# Design review: a nanobody against an archaeal PHP-domain protein

The starting design is a 121-residue nanobody that sits against a group of loops on an archaeal polymerase/histidinol phosphatase (PHP) N-terminal domain-containing protein. All structures and binding effects here are computed, not measured.

Target: MRIDLHMHTLQSDGELLPIELARRAAVMRHEAIAVTDHADASNVERIIRETKRDVPYAKEWGLDMLVGVELTHVPASRLDDMVARSKKAGAEIIVVHGETISEPVERGTNRAAVNNPDVDILAHPGFITMEDAQAAADNGVVLEITSRPSHCLTNGHVVRMARKVDARMVVNSDTHSPHDIISEERAILVAMGAGLTQDEAEICVYRTPKEIIRRVREG

Starting design: QVQLQESGGGLVQPGGSLRLSCAASGRTFGITPMSWFRQAPGKEREFVATAPGIDDRLFYADSVQGRFTVSRDNAKNTVYLQMNSLKPEDTAVYYCAILIKRGKNRYEIYWGQGTQVTVSS

Structure prediction before any mutation:
């Protein structure tokens, strides 16, 4: 069953209520999702508090819904503070919006994220340097392979850097609209299209997301 | 409708130079990432260079760093690849790609048809 740890709702710029997203994911044979709406200093506590209200409702369909954030265009010098603030507010999963080539993300954001062990996933990190990929491996920050068209052109680079330093990778959809939700089979194809072998893709799609959930629930 | 046309490929001896261009027609904007990829026979398509457009940063694959230069002319919707010190391993079909936002949450990747570059003595 599918686990997708990077999804957006009406709490930011997605198109679905959190419970609508949960319903569609459950129908598409997801066992867990993370709602990780865009967050900055203006909204982080609100989105965590509001998304939590749907967790028990998603459970009625056997879906584990994790409450998280995607810290987005937070100044690199303030990222550690925002991570701490998000955790204090009850975020289970911290995703950082990485240095995608499609948006003017501040240079140094990848570095700040991978040097913070409380960050779980660095999303679509663009042309991440080998130094920053090494820091991700050292600090347990997982690098994202994305199915989202606006960010996926650099997936192959992320794979090459992660492989050199044994950084872990995870496949996420970065869902905004209903048709962005991907099946387990599609997620494997996304990973293999980025240059992973079948065995490596299965690690990124099945094993790694379960390890992330275990870590955030037990630690 | 967006159409991409690569040009400038050809046969060149090792150590030589070529300049590729890719002109986009249709609706594009100057903040659209413009990229070069290549595909050698029997290999997967691989990244070469990109000019994101949102700032002046340019990115290169390690294999071409220092030899290739990507640039863009936003007024002409054109991306260029200056290839110097060419090696036989640069032999490939070179493709350009652009990313275009079509709606609030809708993005499309457009690919050119490719231009052949052959480096041989």
């Amino acid at each position: 069953m599918r686990i997708d740890l990077h999804m957006h709702t009406l709490q930011s710029d997605g198109e679905l209520l959190p419970i609508e997203l949960a319903r569609r994911a459950a129908v598409m044979r997801h066992e867990a999702i993370a709602v990780t709406d865009h967050a900055d200093a203006s909204n982080v506590e609100r989105i965590i508090r509001e998304t939590k209200r749907d967790v028990p409702y998603a459970k009625e369909w056997g879906l584990d819904m994790l409450v998280g954030v995607e810290l987005t265009h937070v100044p690199a010098s303030r990222l550690d503070d925002m991570v701490a603030r998000s955790k204090k507010a009850g975020a289970e999963i911290i995703v950082v919006h990485g240095e995608t080539i499609s948006e003017p993300v501040e240079r140094g954001t990848n570095r700040a994220a991978v040097n913070n062990p409380d960050v779980d996933i660095l999303a679509h990190p663009g042309f991440i340097t080998m130094e920053d990929a090494q820091a991700a491996a050292d600090n347990g920050v997982v690098l994202e392979i994305t199915s989202r068209p606006s960010h996926c052109l650099t997936n192959g680079h992320v794979v090459r850097m992660a492989r050199k330093v044994d950084a872990r990778m995870v496949v996420n959809s970065d869902t905004h609209s209903p048709h962005d939700i991907i099946s387990e089979e599609r997620a494997i194809l996304v990973a293999m299209g980025a240059g992973l072998t079948q065995d490596e893709a299965e690690i990124c799609v099945y094993r790694t997301p379960k390890e992330i959930i275990r870590r955030v629930r037990e630690g | 409708q967006v159409q991409l046309q690569e040009s400038g490929g050809g046969l060149v001896q090792p150590g030589g130079s070529l300049r590729l261009s890719c002109a986009a027609s249709g609706r594009t904007f100057g903040i659209t990432p413009m990229s070069w990829f290549r595909q050698a026979p029997g290999k997967e398509r691989e990244f070469v260079a990109t000019a994101p457009g949102i700032d002046d940063r340019l990115f290169y694959a390690d294999s071409v760093q220092g030899r290739f230069t990507v640039s863009r002319d936003n007024a002409k919707n054109t991306v260029y690849l200056q290839m110097n010190s060419l090696k036989p391993e640069d032999t490939a079909v070179y493709y350009c790609a652009i990313l275009i936002k079509r709606g609030k949450n809708r993005y499309e990747i457009y690919w050119g048809q490719g231009t052949q570059v052959t480096v041989s003595s």

Numbering is sequential along each chain, not an antibody scheme. Binder P33 and P52 rest on target I101, and binder I54 on target E103 and P104. Binder F47, T50 and F59 gather around target F127, while binder F37, I109 and W111 cover target L153. In CDR3, L99 and Y107 meet target S150, and N105 reaches target D13, E15 and H176.

Each step edits the parent, the best binder so far.

## Step 1: P52->T, L99->F

P52 in CDR2 touches target I101, and L99 in CDR3 touches target S150. Swapping in threonine and phenylalanine is predicted to leave a far weaker binder, so the parent stays. No reliable pose emerges to show which edit is responsible.

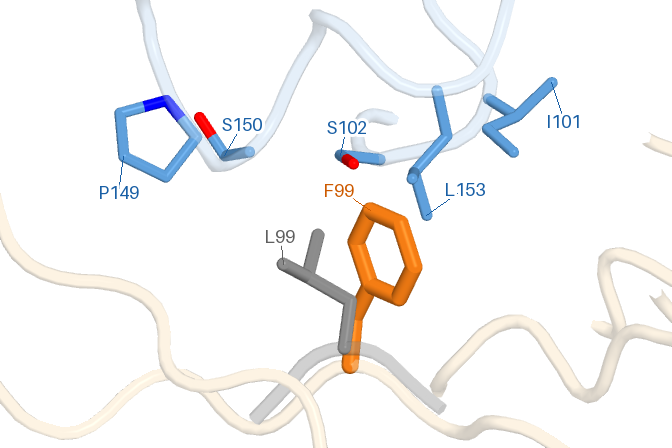
L99->F beside target I101, S150 and L153, with the old side chain gray, the new one orange and target residues blue. In every panel, a dashed line is a polar contact in that particular model; the text goes by what most predictions agree on, which may be fewer bonds.

## Step 2: P52->G, I54->V

These CDR2 residues lie along one target loop, P52 on I101 and I54 on E103 and P104. The computed verdict is unfavorable, and both edits are dropped. The variant's placement is uncertain; a looser backbone and smaller side chains may support that loop less well.

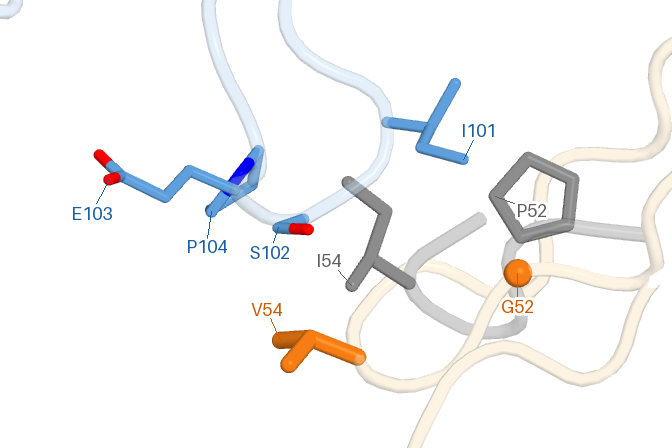
I54->V and P52->G along target I101 to P104.

## Step 3: T50->A, R57->H, L99->V, Y107->D

In CDR2, T50 touches target F127, and R57 forms a salt bridge with target E99 while lying against target R107. L99 and Y107 both meet target S150. Interaction is predicted to be disfavored, and the parent stands. Without a dependable pose, loss of packing surface is only a possible cause.

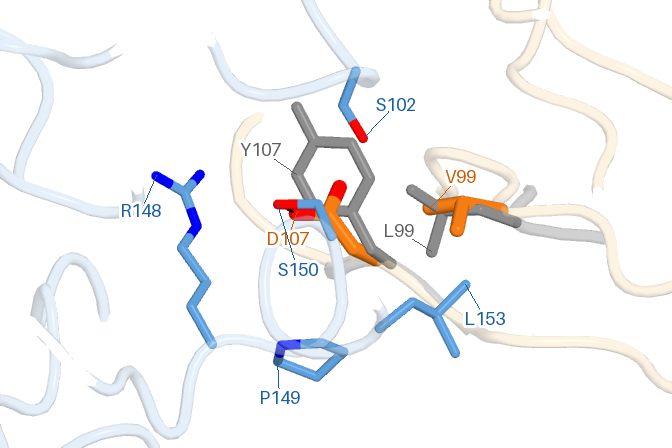
Y107->D and L99->V near target R148, P149 and S150.

## Step 4: R57->S, L99->Q, Y107->R, I109->V

R57 pairs with target E99, L99 and Y107 contact target S150, and I109 in CDR3 covers target L153. This binder is expected to stick far worse than the parent and is discarded. It finds no settled pose, perhaps because CDR3 loses much of its nonpolar surface.

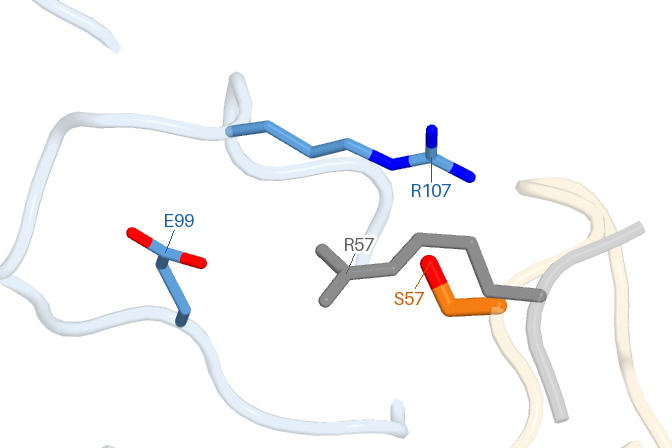
R57->S near target E99 and R107, with the variant laid onto the parent's pose.

## Step 5: R57->Q, N105->Y

R57 holds the salt bridge to target E99. N105 hydrogen-bonds to target E15 and the D13 backbone, and leans on target H176. The pair sharply reduces predicted affinity and is not kept. The pose is unresolved, though tyrosine may be too bulky for asparagine's polar niche.

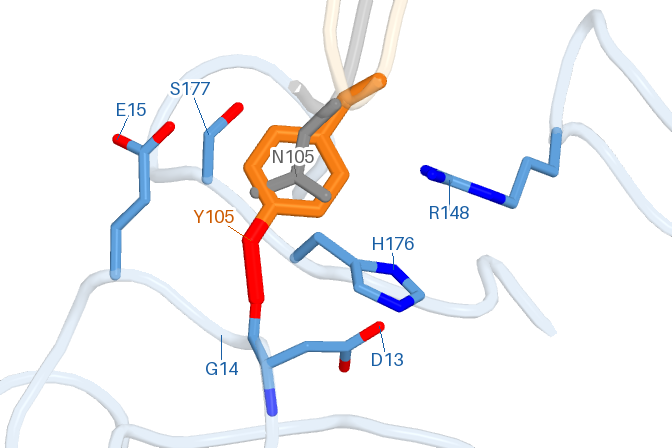
N105->Y among target D13, E15, R148 and H176.

## Step 6: F29->D, P33->S

Both sit in CDR1, where F29 has no consistent target contact and P33 rests on target I101. The variant is modelled to associate more readily and becomes the parent.

D29 makes no lasting contact either, and S33 only grazes target I101 and L153. The contacts do not explain the gain, and neither edit can be credited alone.

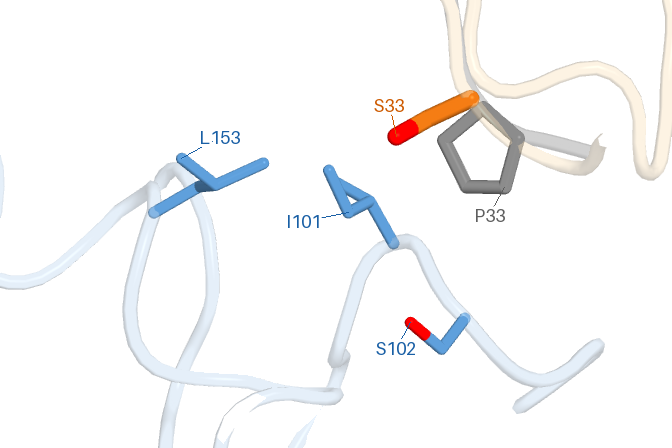
P33->S beside target I101, S102 and L153.

## Step 7: P52->A, R57->D

P52 still touches target I101, while R57 sits near the like-charged target R107. Alanine and aspartate give a much weaker predicted binder, so the parent stays. An acid might seem a natural partner for target R107, but no trustworthy pose results. Repulsion from target E99 or loss of proline's rigidity could be responsible.

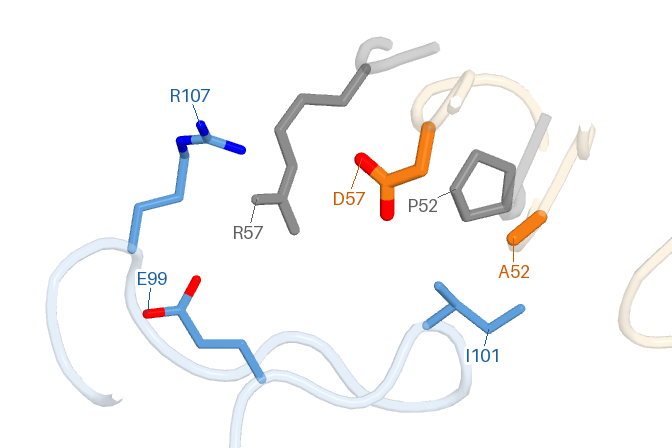
R57->D and P52->A with target E99, I101 and R107.

## Step 8: I54->F

In this parent, I54 lies across target S102, E103 and P104. The predicted verdict is about neutral, and the edit is not carried forward. F54 keeps those contacts and adds target I101, but binder P52 loses its own contact there. The two changes may cancel.

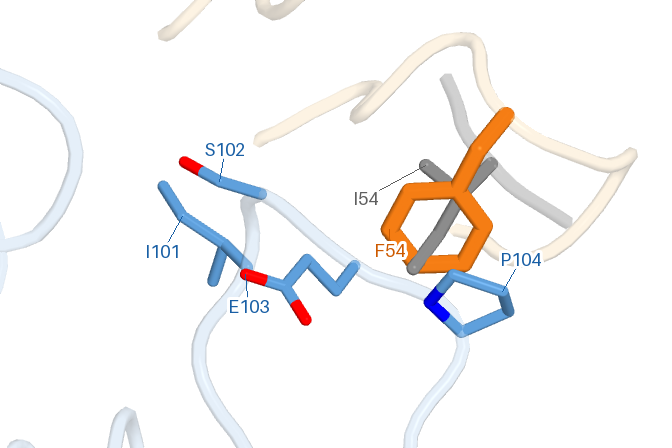
I54->F over target I101 to P104.

## Step 9: P52->I

The proline against target I101 gives way to a larger, branched side chain. Computed interaction is disfavored, and the parent remains. I52 still meets target I101, and binder R57 gains a hydrogen bond to the target E103 backbone, so the contacts leave the decline unexplained.

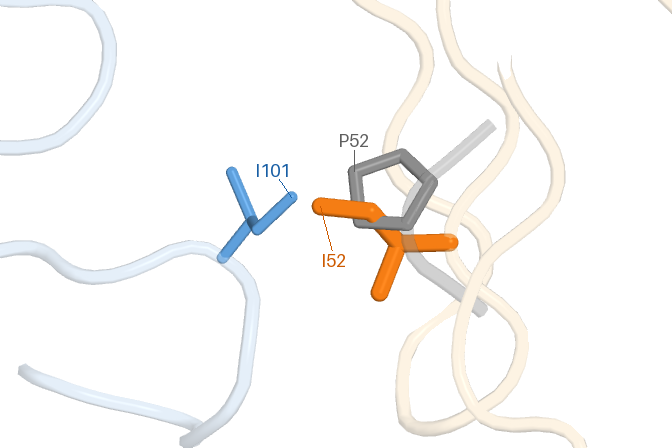
P52->I next to target I101.

## Step 10: T32->V, P52->I, I54->F, R102->Y

T32 in CDR1 and R102 in CDR3 have no stable target contact, while P52 and I54 span target I101 to P104. This binder is predicted to stick better than the parent, and all four edits carry forward.

V32 now meets target S102, I52 touches target I101, and F54 covers target I101 to P104. Binder Y102 remains unengaged, and binder N105 gains a hydrogen bond to target R148. Neither CDR2 edit helps alone, so the gain presumably involves the other edits or a combined fit around this loop.

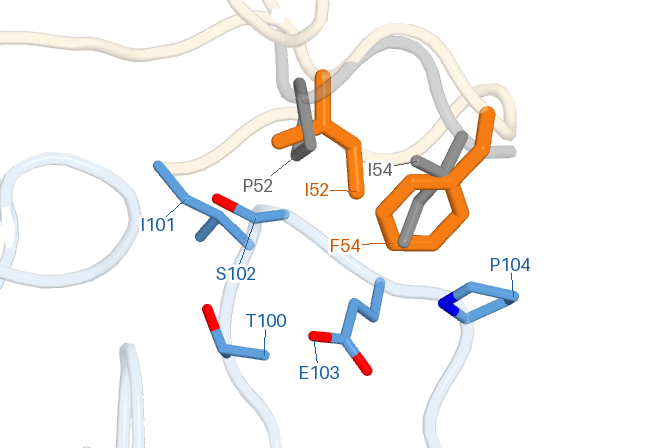
I54->F and P52->I along target T100 to P104.

## Step 11: F59->I, L99->H

F59 in CDR2 lies against target F127, and L99 against target S150. Together the edits greatly reduce modelled affinity and are dropped.

Both contacts survive, and H99 adds a hydrogen bond to the target P149 backbone. However, binder R57 and I109 lose their packing with target R107 and P149 respectively, and the salt bridge from binder D62 to target K164 disappears. The new bond may come at the cost of the wider fit.

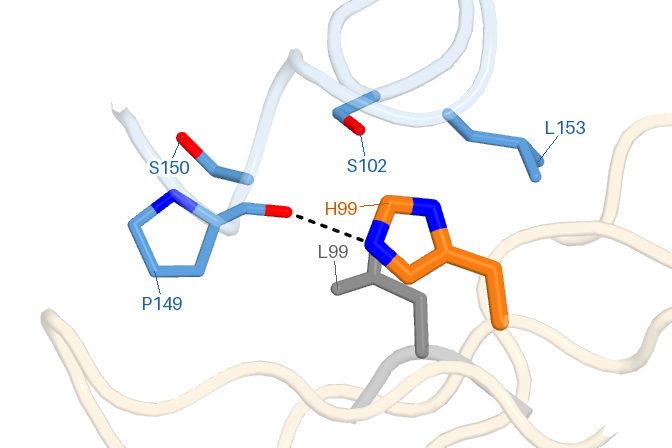
L99->H near target P149, S150 and L153.

## Step 12: S33->V

S33 in CDR1 only brushes target I101 and L153. The valine variant is expected to associate more readily and becomes the parent. V33 sits firmly against target I101. This edit is isolated, and the likely reason is that a small hydrophobic side chain suits isoleucine better than a hydroxyl does.

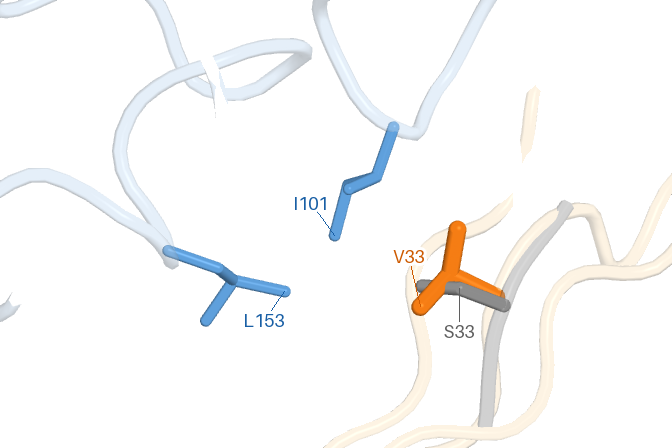
S33->V beside target I101 and L153.

## Step 13: Y107->W

Y107 in CDR3 rests on target S150. Swapping in tryptophan leaves a predicted binder of about equal strength, so tyrosine stays. W107 reaches target S102 as well as S150, but binder N105 loses its hydrogen bond to target R148, possibly offsetting the added surface.

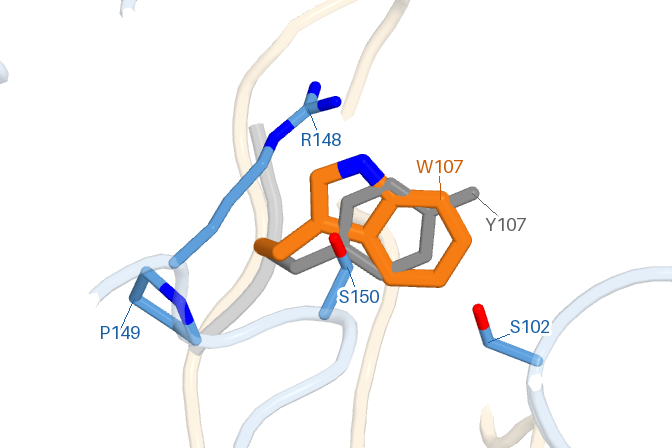
Y107->W among target S102, R148 and S150.

## Step 14: I109->F

I109 in CDR3 contacts both target P149 and L153. The computed verdict is strongly unfavorable, and the parent stands. F109 retains only target L153, and framework W111 loses its contact with that residue. The ring probably crowds a closely fitted hydrophobic cluster.

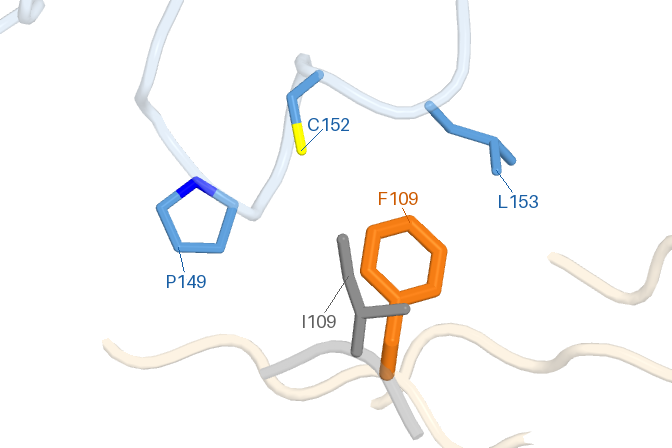
I109->F near target P149, C152 and L153.

## Step 15: N105->Q, I109->V

N105 hydrogen-bonds to target R148 and the D13 backbone and touches target H176; I109 spans target P149 and L153. Interaction is modelled as disfavored, and neither edit is kept.

Q105 retains the same partners and adds packing against target D13, but bonds to target R148 through its own backbone. V109 no longer reaches target P149. Either the longer amide or the shorter hydrophobe could account for the loss.

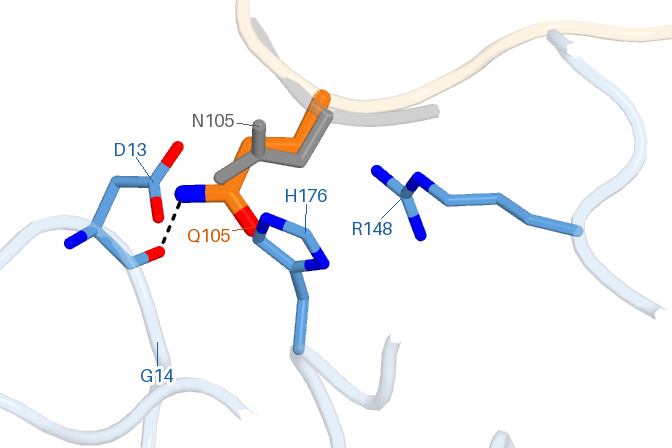
N105->Q among target D13, R148 and H176.

## Step 16: T50->V, R57->K, L99->N, K104->N

T50, R57 and L99 lie against target F127, R107 and S150 respectively, and K104 in CDR3 skims target D13. This binder is predicted to stick far worse than the parent, which stays.

V50 and N104 make much the same contacts as before, while K57 only grazes target R107. N99 trades packing for hydrogen bonds to target S102 and the S150 backbone, and binder N105 loses its bond to target R148. Burying an amide may cost more than these bonds repay, though no edit is isolated.

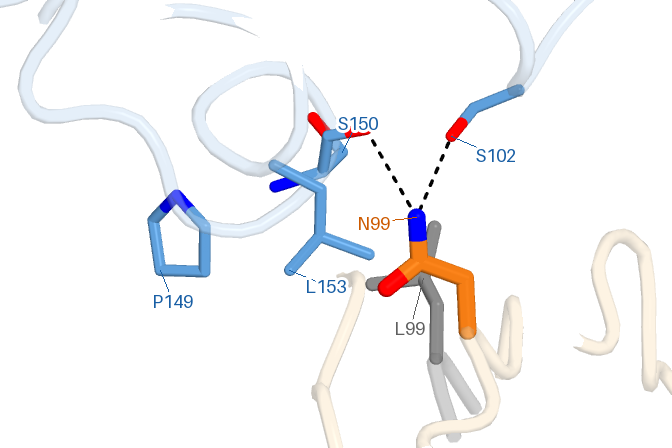
L99->N near target S102, P149 and S150.

## The resulting design

The best design comes from step 12 and carries F29->D, T32->V, P33->V, P52->I, I54->F and R102->Y. It is predicted to bind far better than the start, with a confidently modelled interface.

Final design: QVQLQESGGGLVQPGGSLRLSCAASGRTDGIVVMSWFRQAPGKEREFVATAIGFDDRLFYADSVQGRFTVSRDNAKNTVYLQMNSLKPEDTAVYYCAILIKYGKNRYEIYWGQGTQVTVSS

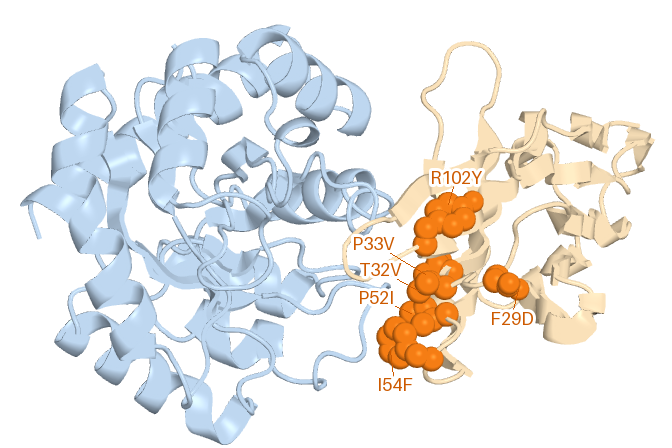
The whole final complex, with the target pale blue, the binder pale orange and side chains that differ from the start as orange spheres.

## What this target wants

The predictions favor hydrophobic cover for the target loop from I101 to P104, supplied by binder V32, V33, I52 and F54. Only V33 shows a benefit alone; the others arrive as part of a group.

They also favor keeping binder F47, T50 and F59 around target F127, and binder F37, I109 and W111 around target L153, although those framework aromatics are never varied. At binder position 109, isoleucine reaches target P149 where valine and phenylalanine do not. Against target S150, the preference is for leucine at binder position 99 and an aromatic, tyrosine or tryptophan, at 107. Binder N105 supplies a compact polar link to target D13 and R148.

Every variant replacing binder R57, L99 or N105 has weaker predicted binding, though always alongside other edits, so these residues are best left in place. The predictions also argue against extra bulk at binder position 109, and against new hydrogen bonds that come with lost packing.